Side-chain substitutions in a nanobody against a Wolbachia ankyrin repeat protein

A binder at this site had to cover nonpolar helical surface while accommodating the charged side chains and loops around it. The target was an ankyrin repeat domain-containing protein from Wolbachia, possibly a single domain of it, and the binder was a 117-residue nanobody. All structures and binding effects described here were predicted computationally, not measured.

Target sequence: MTLDDFLKMLEEINDTSGLSKNNIVERIKIKLERIDLRRWEDSGFNINHIFTTHSDLDPVETTLLHFTAKSGYENIVITLIEYGAYVDAWDSDGCTPLHFAA

Starting nanobody: QVQLAESGGGLVQPGGSLRLSCSASGGIDNIELVGWYRQAPGKQRELVASIILKPIVSTNYADSVKGRFTISRDNVEKRVYLEMNNLKPEDTAVYYCNAYYSRAFYWGQGTQVTVSS

In silico complex, binder last:
Amino acid sequence: MTLDDFLKMLEEINDTSGLSKNNIVERIKIKLERIDLRRWEDSGFNINHIFTTHSDLDPVETTLLHFTAKSGYENIVITLIEYGAYVDAWDSDGCTPLHFAA
Amino acid sequence: QVQLAESGGGLVQPGGSLRLSCSASGGIDNIELVGWYRQAPGKQRELVASIILKPIVSTNYADSVKGRFTISRDNVEKRVYLEMNNLKPEDTAVYYCNAYYSRAFYWGQGTQVTVSS
Repeated sequence: MTLDDFLKMLEEINDTSGLSKNNIVERIKIKLERIDLRRWEDSGFNINHIFTTHSDLDPVETTLLHFTAKSGYENIVITLIEYGAYVDAWDSDGCTPLHFAA
Repeated sequence: QVQLAESGGGLVQPGGSLRLSCSASGGIDNIELVGWYRQAPGKQRELVASIILKPIVSTNYADSVKGRFTISRDNVEKRVYLEMNNLKPEDTAVYYCNAYYSRAFYWGQGTQVTVSS
């Protein structure tokens, strides 16, 4: 999945009404491409799973929380925290992966 | 960027009360989400309480603290508080303020809370 397609998928989910910790995993599953869905399934649908995306420069690999936080998808960020997504305790610079445009 | 500062920690007897405060330099007016986390020795850091500040204020609590802890915002001082009442030995931990602001998470350095006779 390209980075742009992955972020568009997340934006659609962020903008959908009724997002909650009870439905966020299923809403992501139905929009993932088969390869990404299988990889996530192999982790047990771990909410802290590292997704791999591709850009023109370098692969971007990080968690749903970091992808959505850097993109400003606030509804997903809040929902992931309520679900129990891990917030990195040692990230003191406040930045997520360098592959996002600030 | 944003620098967070916690205060209000200390040593207290069981049943006592403390009020933790979190302040932010540089961008406090635009903070969207503040959370209080705690980490006891040998345990994972856990969410204690959170407050959504925009667009509408909303609060959330861990089951272990419901009814005893209150998270709030002071709009004048631009601080987020955690009022902790009826404290128990199991509440002993380092408490951290976390803020979601400008697409990033920021952590404070932590404040120690010790509940012991």

Numbering is sequential along each chain, not by an antibody scheme. The site comprised helical target residues, including L65, A69, E74, V77, I78 and I81, and loop residues such as G72 and V87. The nanobody met it through its complementarity-determining regions (CDRs) and framework residues Y37, L47 and W107. All substitutions were in the nanobody, and each candidate was built on and compared with the current lead, initially the starting design.

The first candidate was Y100F+Y106W, in CDR3. Y100 lay against target A69 and V77 and hydrogen-bonded to the A69 backbone, while Y106 had no persistent contact. Predicted affinity was essentially unchanged, and the lead stayed. The phenylalanine kept the packing without the hydrogen bond, and W106 reached target D93. The ring may matter more than the hydroxyl, although W106 could have offset a loss.

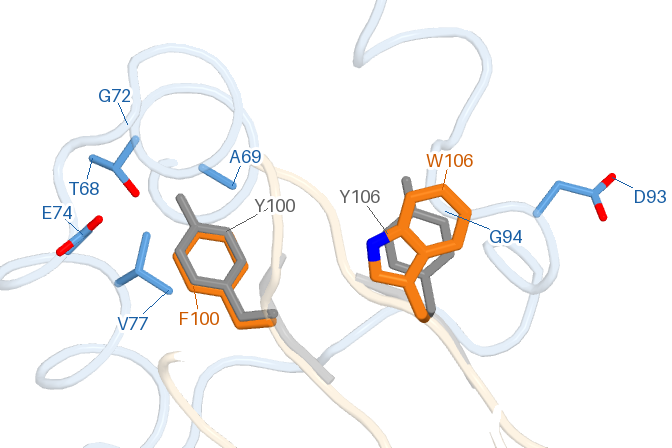
Y100F+Y106W near target A69, V77 and D93, with old side chains gray, new ones orange and target residues blue. These views use one predicted model apiece and draw its polar contacts as dashes; the text counts only contacts that most of the models share.

Y100N+F105D changed the same tyrosine along with CDR3 residue F105, which sat among target L65, A69, V77, I81 and V87. Predicted affinity decreased sharply. No reliable binding mode emerged, plausibly because small polar groups cover nonpolar surface poorly and burying a carboxylate is costly.

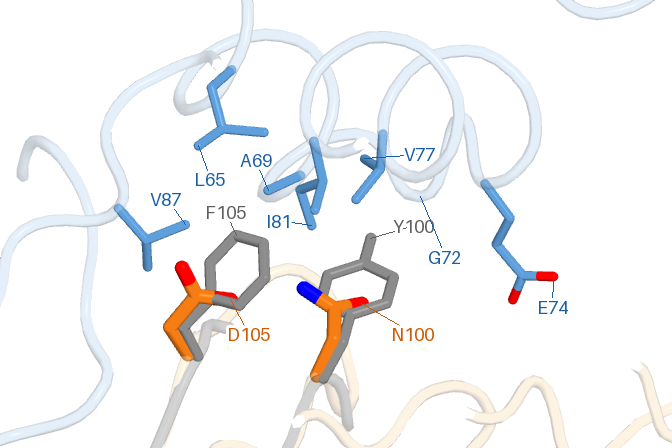
Y100N+F105D, laid onto the earlier pose, near target L65, A69, V77 and V87.

F105L alone placed an aliphatic side chain in that nonpolar patch. A large decrease in predicted affinity followed. The complex could not be modelled with confidence, suggesting that hydrophobicity was insufficient without the size and flat shape of the ring.

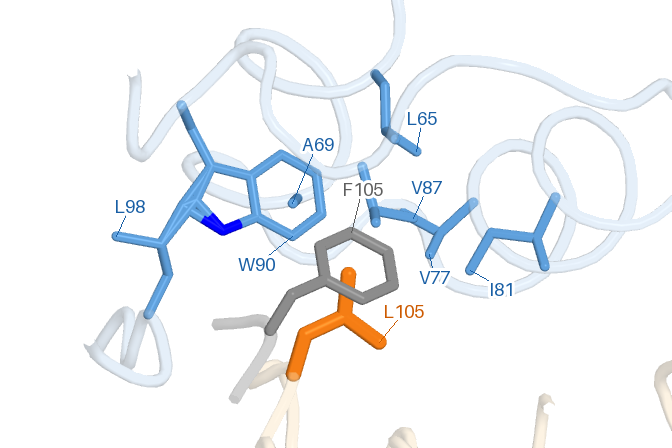
F105L among target L65, A69, V77, I81 and V87.

In R103G+Y106F, a CDR3 arginine resting on target K70, S71 and G72 was replaced together with the noncontacting Y106. Predicted affinity decreased. The docking was uncertain; glycine may have sacrificed packing and loosened the loop, but its effect was not isolated.

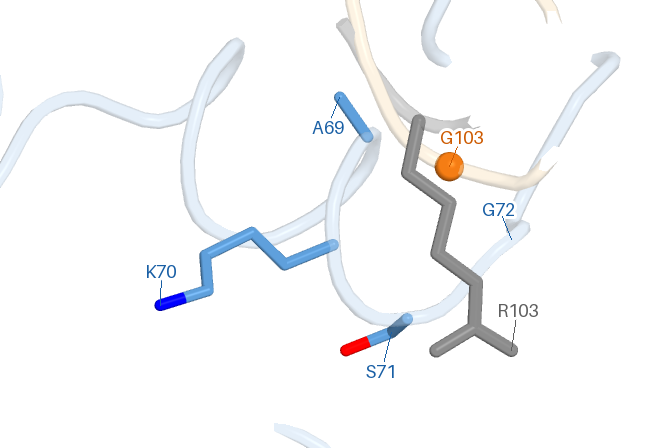
R103G beside target K70, S71 and G72.

A104P altered a CDR3 alanine that only grazed target G94. The predicted affinity fell steeply, and no dependable complex was obtained. So faint a contact hardly explains this, but proline restricts the backbone and may have displaced the neighboring F105.

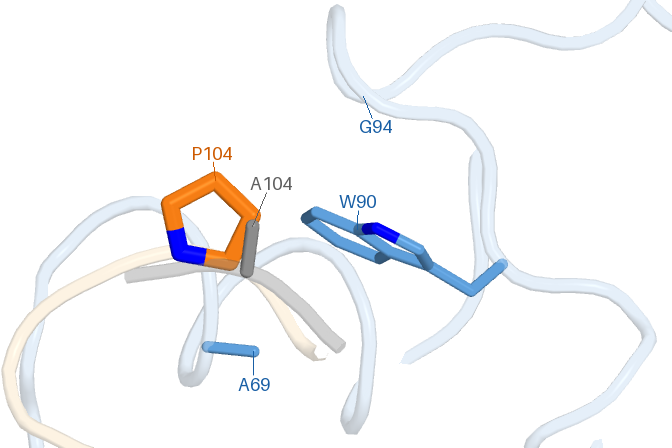
A104P near target A69, W90 and G94.

L33F+Y100M combined a change in CDR1, where L33 brushed target I78 and I81, with replacement of the tyrosine over target A69 and V77. Predicted affinity decreased greatly. The binding mode was unresolved, and either crowding at position 33 or the missing ring at 100 could have been responsible.

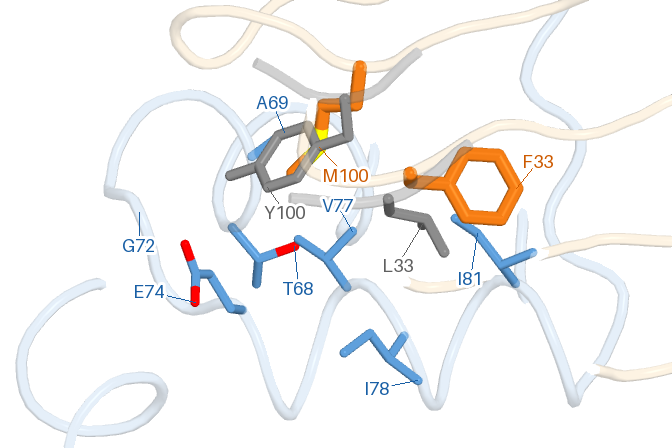
L33F+Y100M near target A69, V77, I78 and I81.

N98D+Y106L involved two CDR3 residues: N98, marginally in contact with target V87, and Y106, which had no lasting partner. The result was a large decrease in predicted affinity. No trustworthy pose was found, and the sparse original contacts offered no explanation.

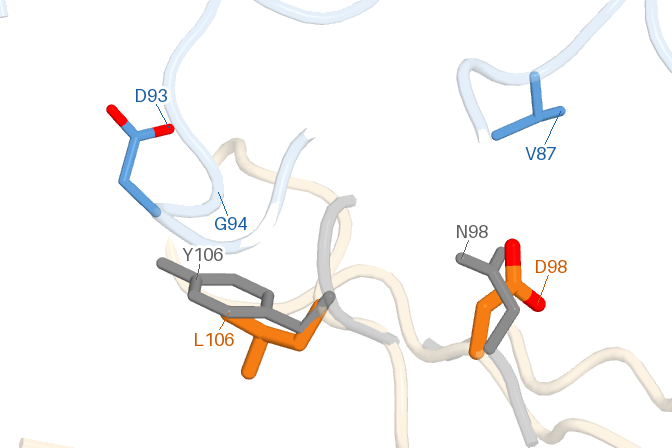
N98D+Y106L, laid onto the earlier pose, near target V87, D93 and G94.

Y100H+A104D replaced the tyrosine bonded to target A69 and the alanine near target G94. Predicted affinity dropped substantially. The nanobody could not be placed reliably, perhaps because a smaller, polar ring and an added charge both suited this surface poorly.

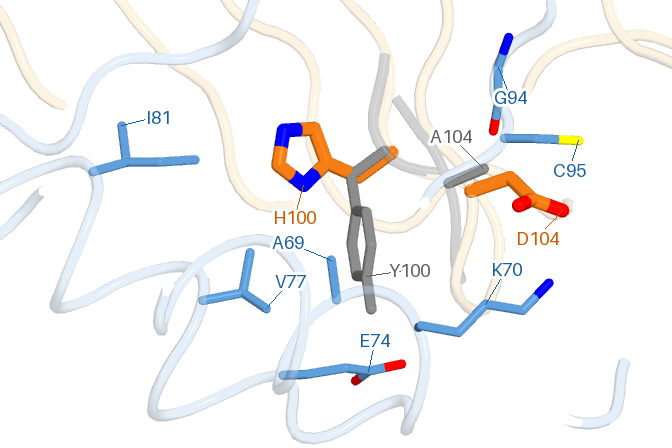
Y100H+A104D, laid onto the earlier pose, near target A69, V77 and G94.

Y100Q singled out the residue covering target A69 and V77. On its own it decreased predicted affinity sharply, leaving no well-defined complex. Glutamine can donate a hydrogen bond, so that ability apparently could not stand in for the ring.

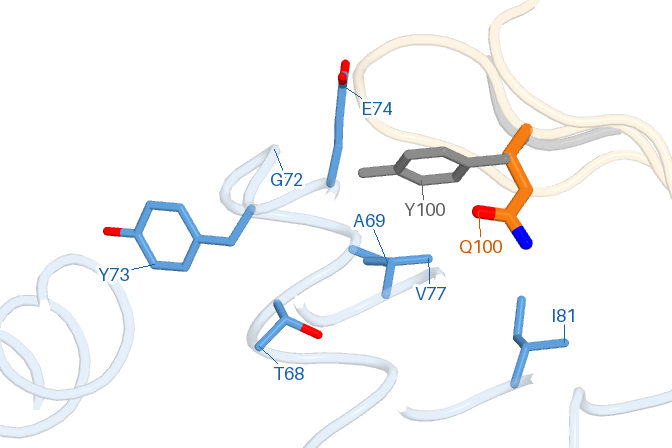
Y100Q, laid onto the earlier pose, near target A69, E74 and V77.

I52T+K54L lay in CDR2, where I52 leaned on target I78 and K54 made no consistent contact. Predicted affinity increased, and this candidate became the current lead. T52 only skimmed target I78 and E82, and L54 had no stable partner, but nanobody L33 now settled against I78. The smaller threonine may have let CDR1 approach, though neither substitution was tested alone.

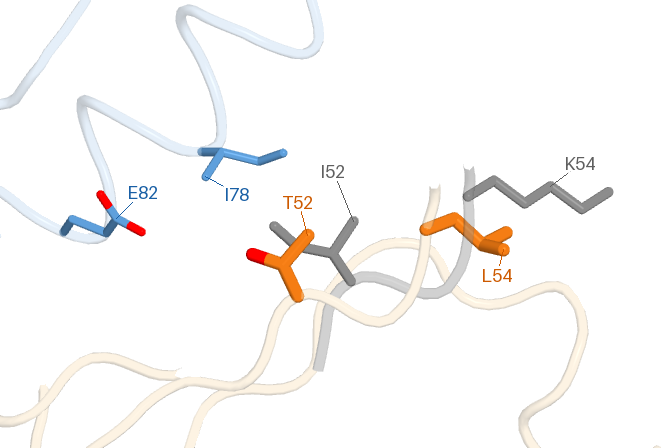
I52T+K54L near target I78 and E82.

I56D+R103K changed a CDR2 residue without regular contacts and the arginine along target K70, S71 and G72. An increase in predicted affinity made this the new lead. K103 kept those partners, D56 found none, and nanobody L33 lost its packing against target I78. These contacts did not account for the gain.

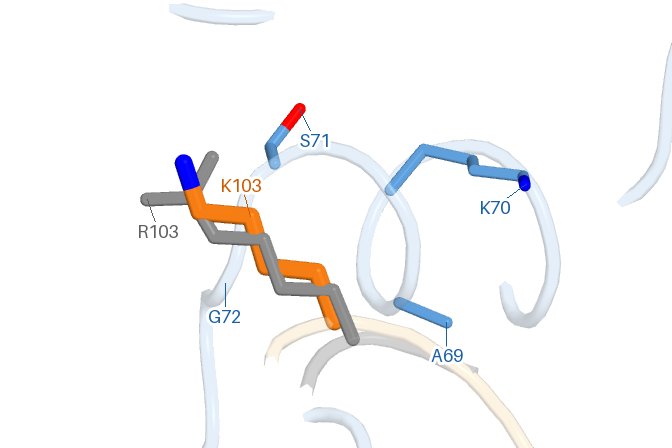
R103K beside target K70, S71 and G72.

E32Q+F105W replaced a CDR1 glutamate lying against the like-charged target E74, and the phenylalanine in the nonpolar patch. Predicted affinity decreased markedly. Q32 hydrogen-bonded to E74, and W105 touched the same residues as F105 had. Since relieving repulsion should help, strain from the larger indole seemed the likelier cause, though this was not isolated.

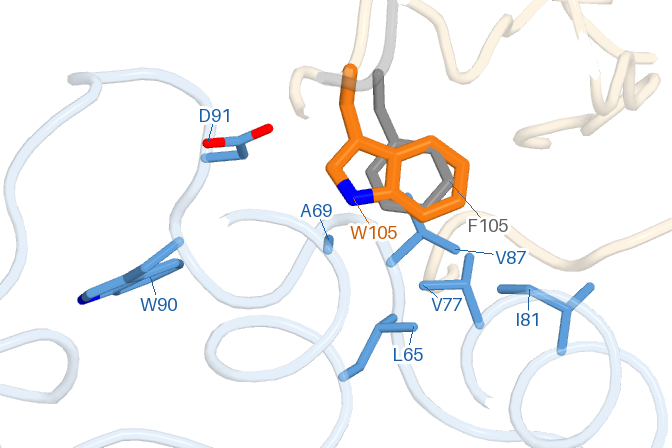
F105W among target L65, A69, V77, I81 and V87.

E32V alone exchanged the glutamate next to target E74 for a small, branched side chain. Predicted affinity increased greatly, and the substitution was carried into the lead. V32 contacted target E74 and I78, and nanobody L33 regained I78. Valine probably both removed the repulsion and added nonpolar packing.

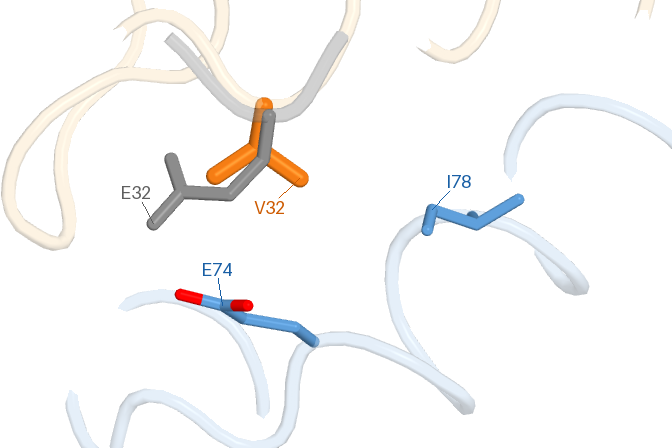
E32V beside target E74 and I78.

L33Y+F105L altered the leucine now seated on target I78 and I81, and the ring spanning target L65 to V87. There was a steep decrease in predicted affinity. Y33 retained only I81, L105 made merely glancing contacts, and nanobody L47 lost target I81. As with F105L alone, leucine appeared to underfill the patch.

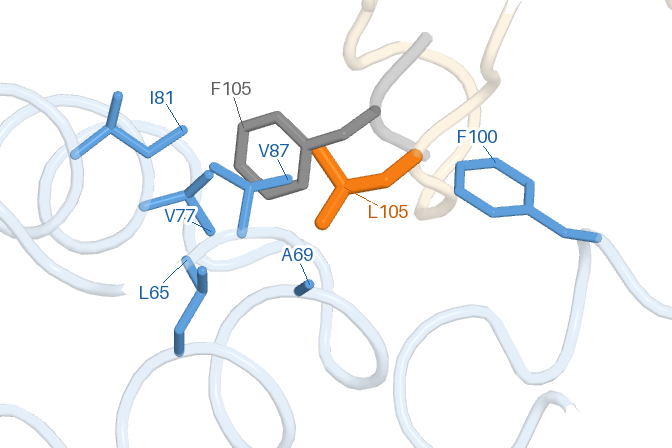
F105L near target L65, V87 and the target's own F100.

Y100W enlarged the ring over target A69 and V77. Predicted affinity fell by a wide margin. W100 additionally reached target G72 and E74 but lacked the backbone hydrogen bond, and the nanobody shifted. V32 and L33 left target I78, while F105 traded target V77 for W90. The indole was probably too bulky for the original seating.

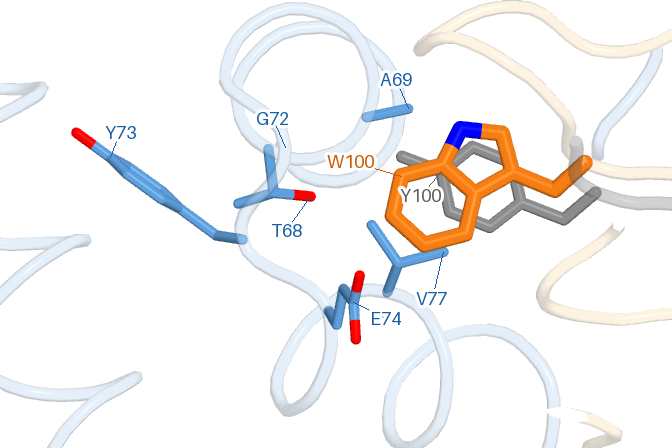
Y100W near target A69, G72, E74 and V77.

V32M+T52F enlarged two residues touching target I78, the valine also contacting target E74. The pair strongly decreased predicted affinity. M32 kept only E74, F52 lay on I78, and nanobody F105 picked up target W90. Space around I78 may have been too limited for the added bulk.

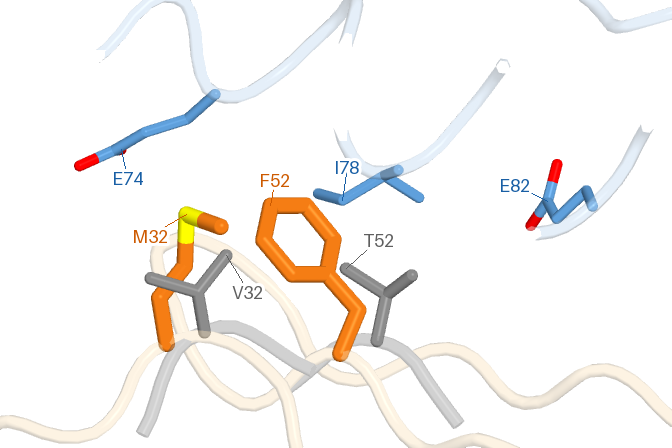
V32M+T52F near target E74, I78 and E82.

T52S+Y100M replaced the threonine on target I78 and the tyrosine anchored at target A69. Predicted affinity again decreased greatly. The nanobody moved, with S52 scarcely reaching I78 and M100 lying on target E74, V77 and I78. Nanobody R45 formed a salt bridge with target D88 and S102 a hydrogen bond with E74, but K103 lost target K70 and S71, and F105 lost target L65. The new polar contacts apparently did not repay the disrupted CDR3 packing.

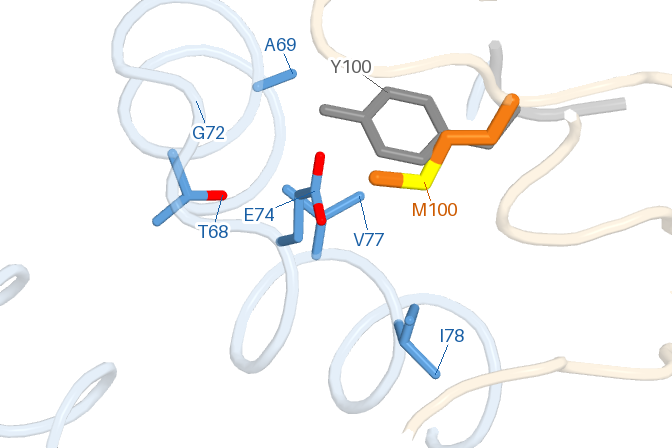
Y100M near target A69, E74, V77 and I78.

S50E+Y100W paired a change at CDR2 residue S50, in light contact with target I81 and E82, with replacement of the tyrosine on target A69 and V77. The decrease in predicted affinity was large, and no credible pose remained. Y100W had been unfavorable alone, and a glutamate near E82 may have added repulsion.

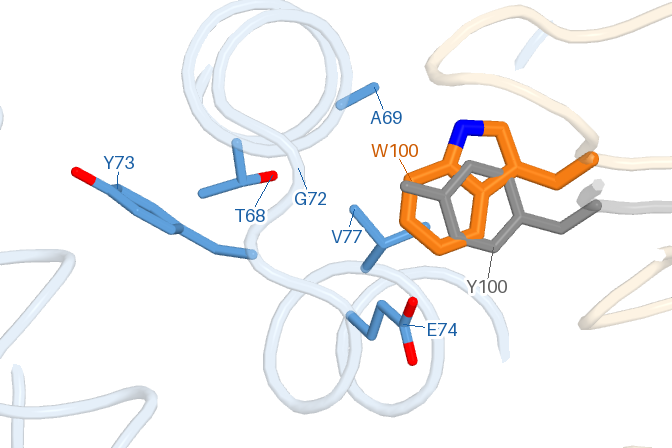
Y100W beside target T68, A69, E74 and V77.

L54H+K103S changed a leucine now just reaching target I78 and the lysine along target K70, S71 and G72. Predicted affinity decreased. H54 grazed target E74 and I78, while S103 kept only K70. Together with the glycine variant, this suggested that position 103 needed length, although both came with a second substitution.

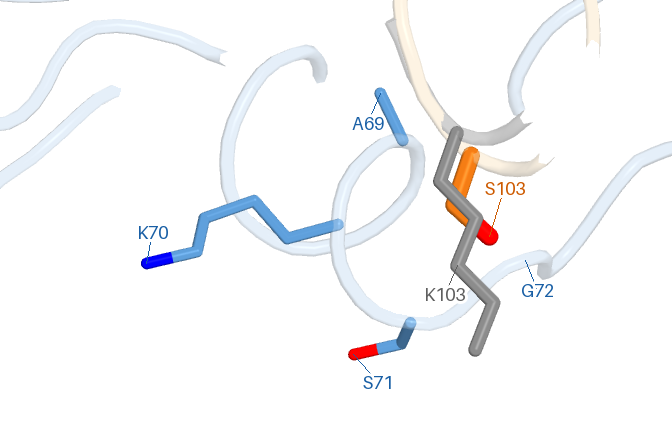
K103S beside target K70, S71 and G72.

The best design overall carried E32V+I52T+K54L+I56D+R103K. Its predicted affinity was far higher than that of the starting nanobody, and its interface was modelled with confidence.

Final nanobody: QVQLAESGGGLVQPGGSLRLSCSASGGIDNIVLVGWYRQAPGKQRELVASITLLPDVSTNYADSVKGRFTISRDNVEKRVYLEMNNLKPEDTAVYYCNAYYSKAFYWGQGTQVTVSS

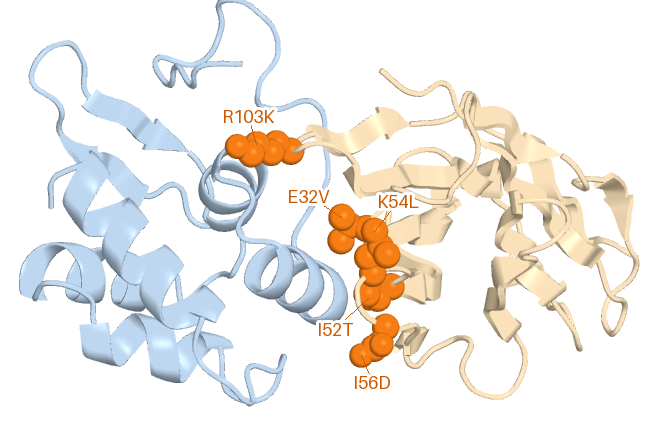
The final complex, with the target pale blue, the nanobody pale orange and side chains differing from the start as orange spheres.

Overall, the predictions favored six-membered aromatic rings at two CDR3 positions: phenylalanine at 105, among target L65, A69, V77, I81 and V87, and tyrosine, or possibly phenylalanine, at 100, over target A69 and V77. They also favored a compact nonpolar residue at 32 beside target E74 and I78, leucine at 33, threonine at 52 in combination with L54, and a long side chain such as lysine at 103. Framework residues, never varied, completed the modelled interface: Y37 and W107 on target V87, Q44 on Y86, L47 on I81, and N60 hydrogen-bonded to K21. The predictions argued against negative charge beside target E74, proline at 104, and aliphatic, small polar or indole side chains at 100 and 105, and less certainly against added bulk around target I78.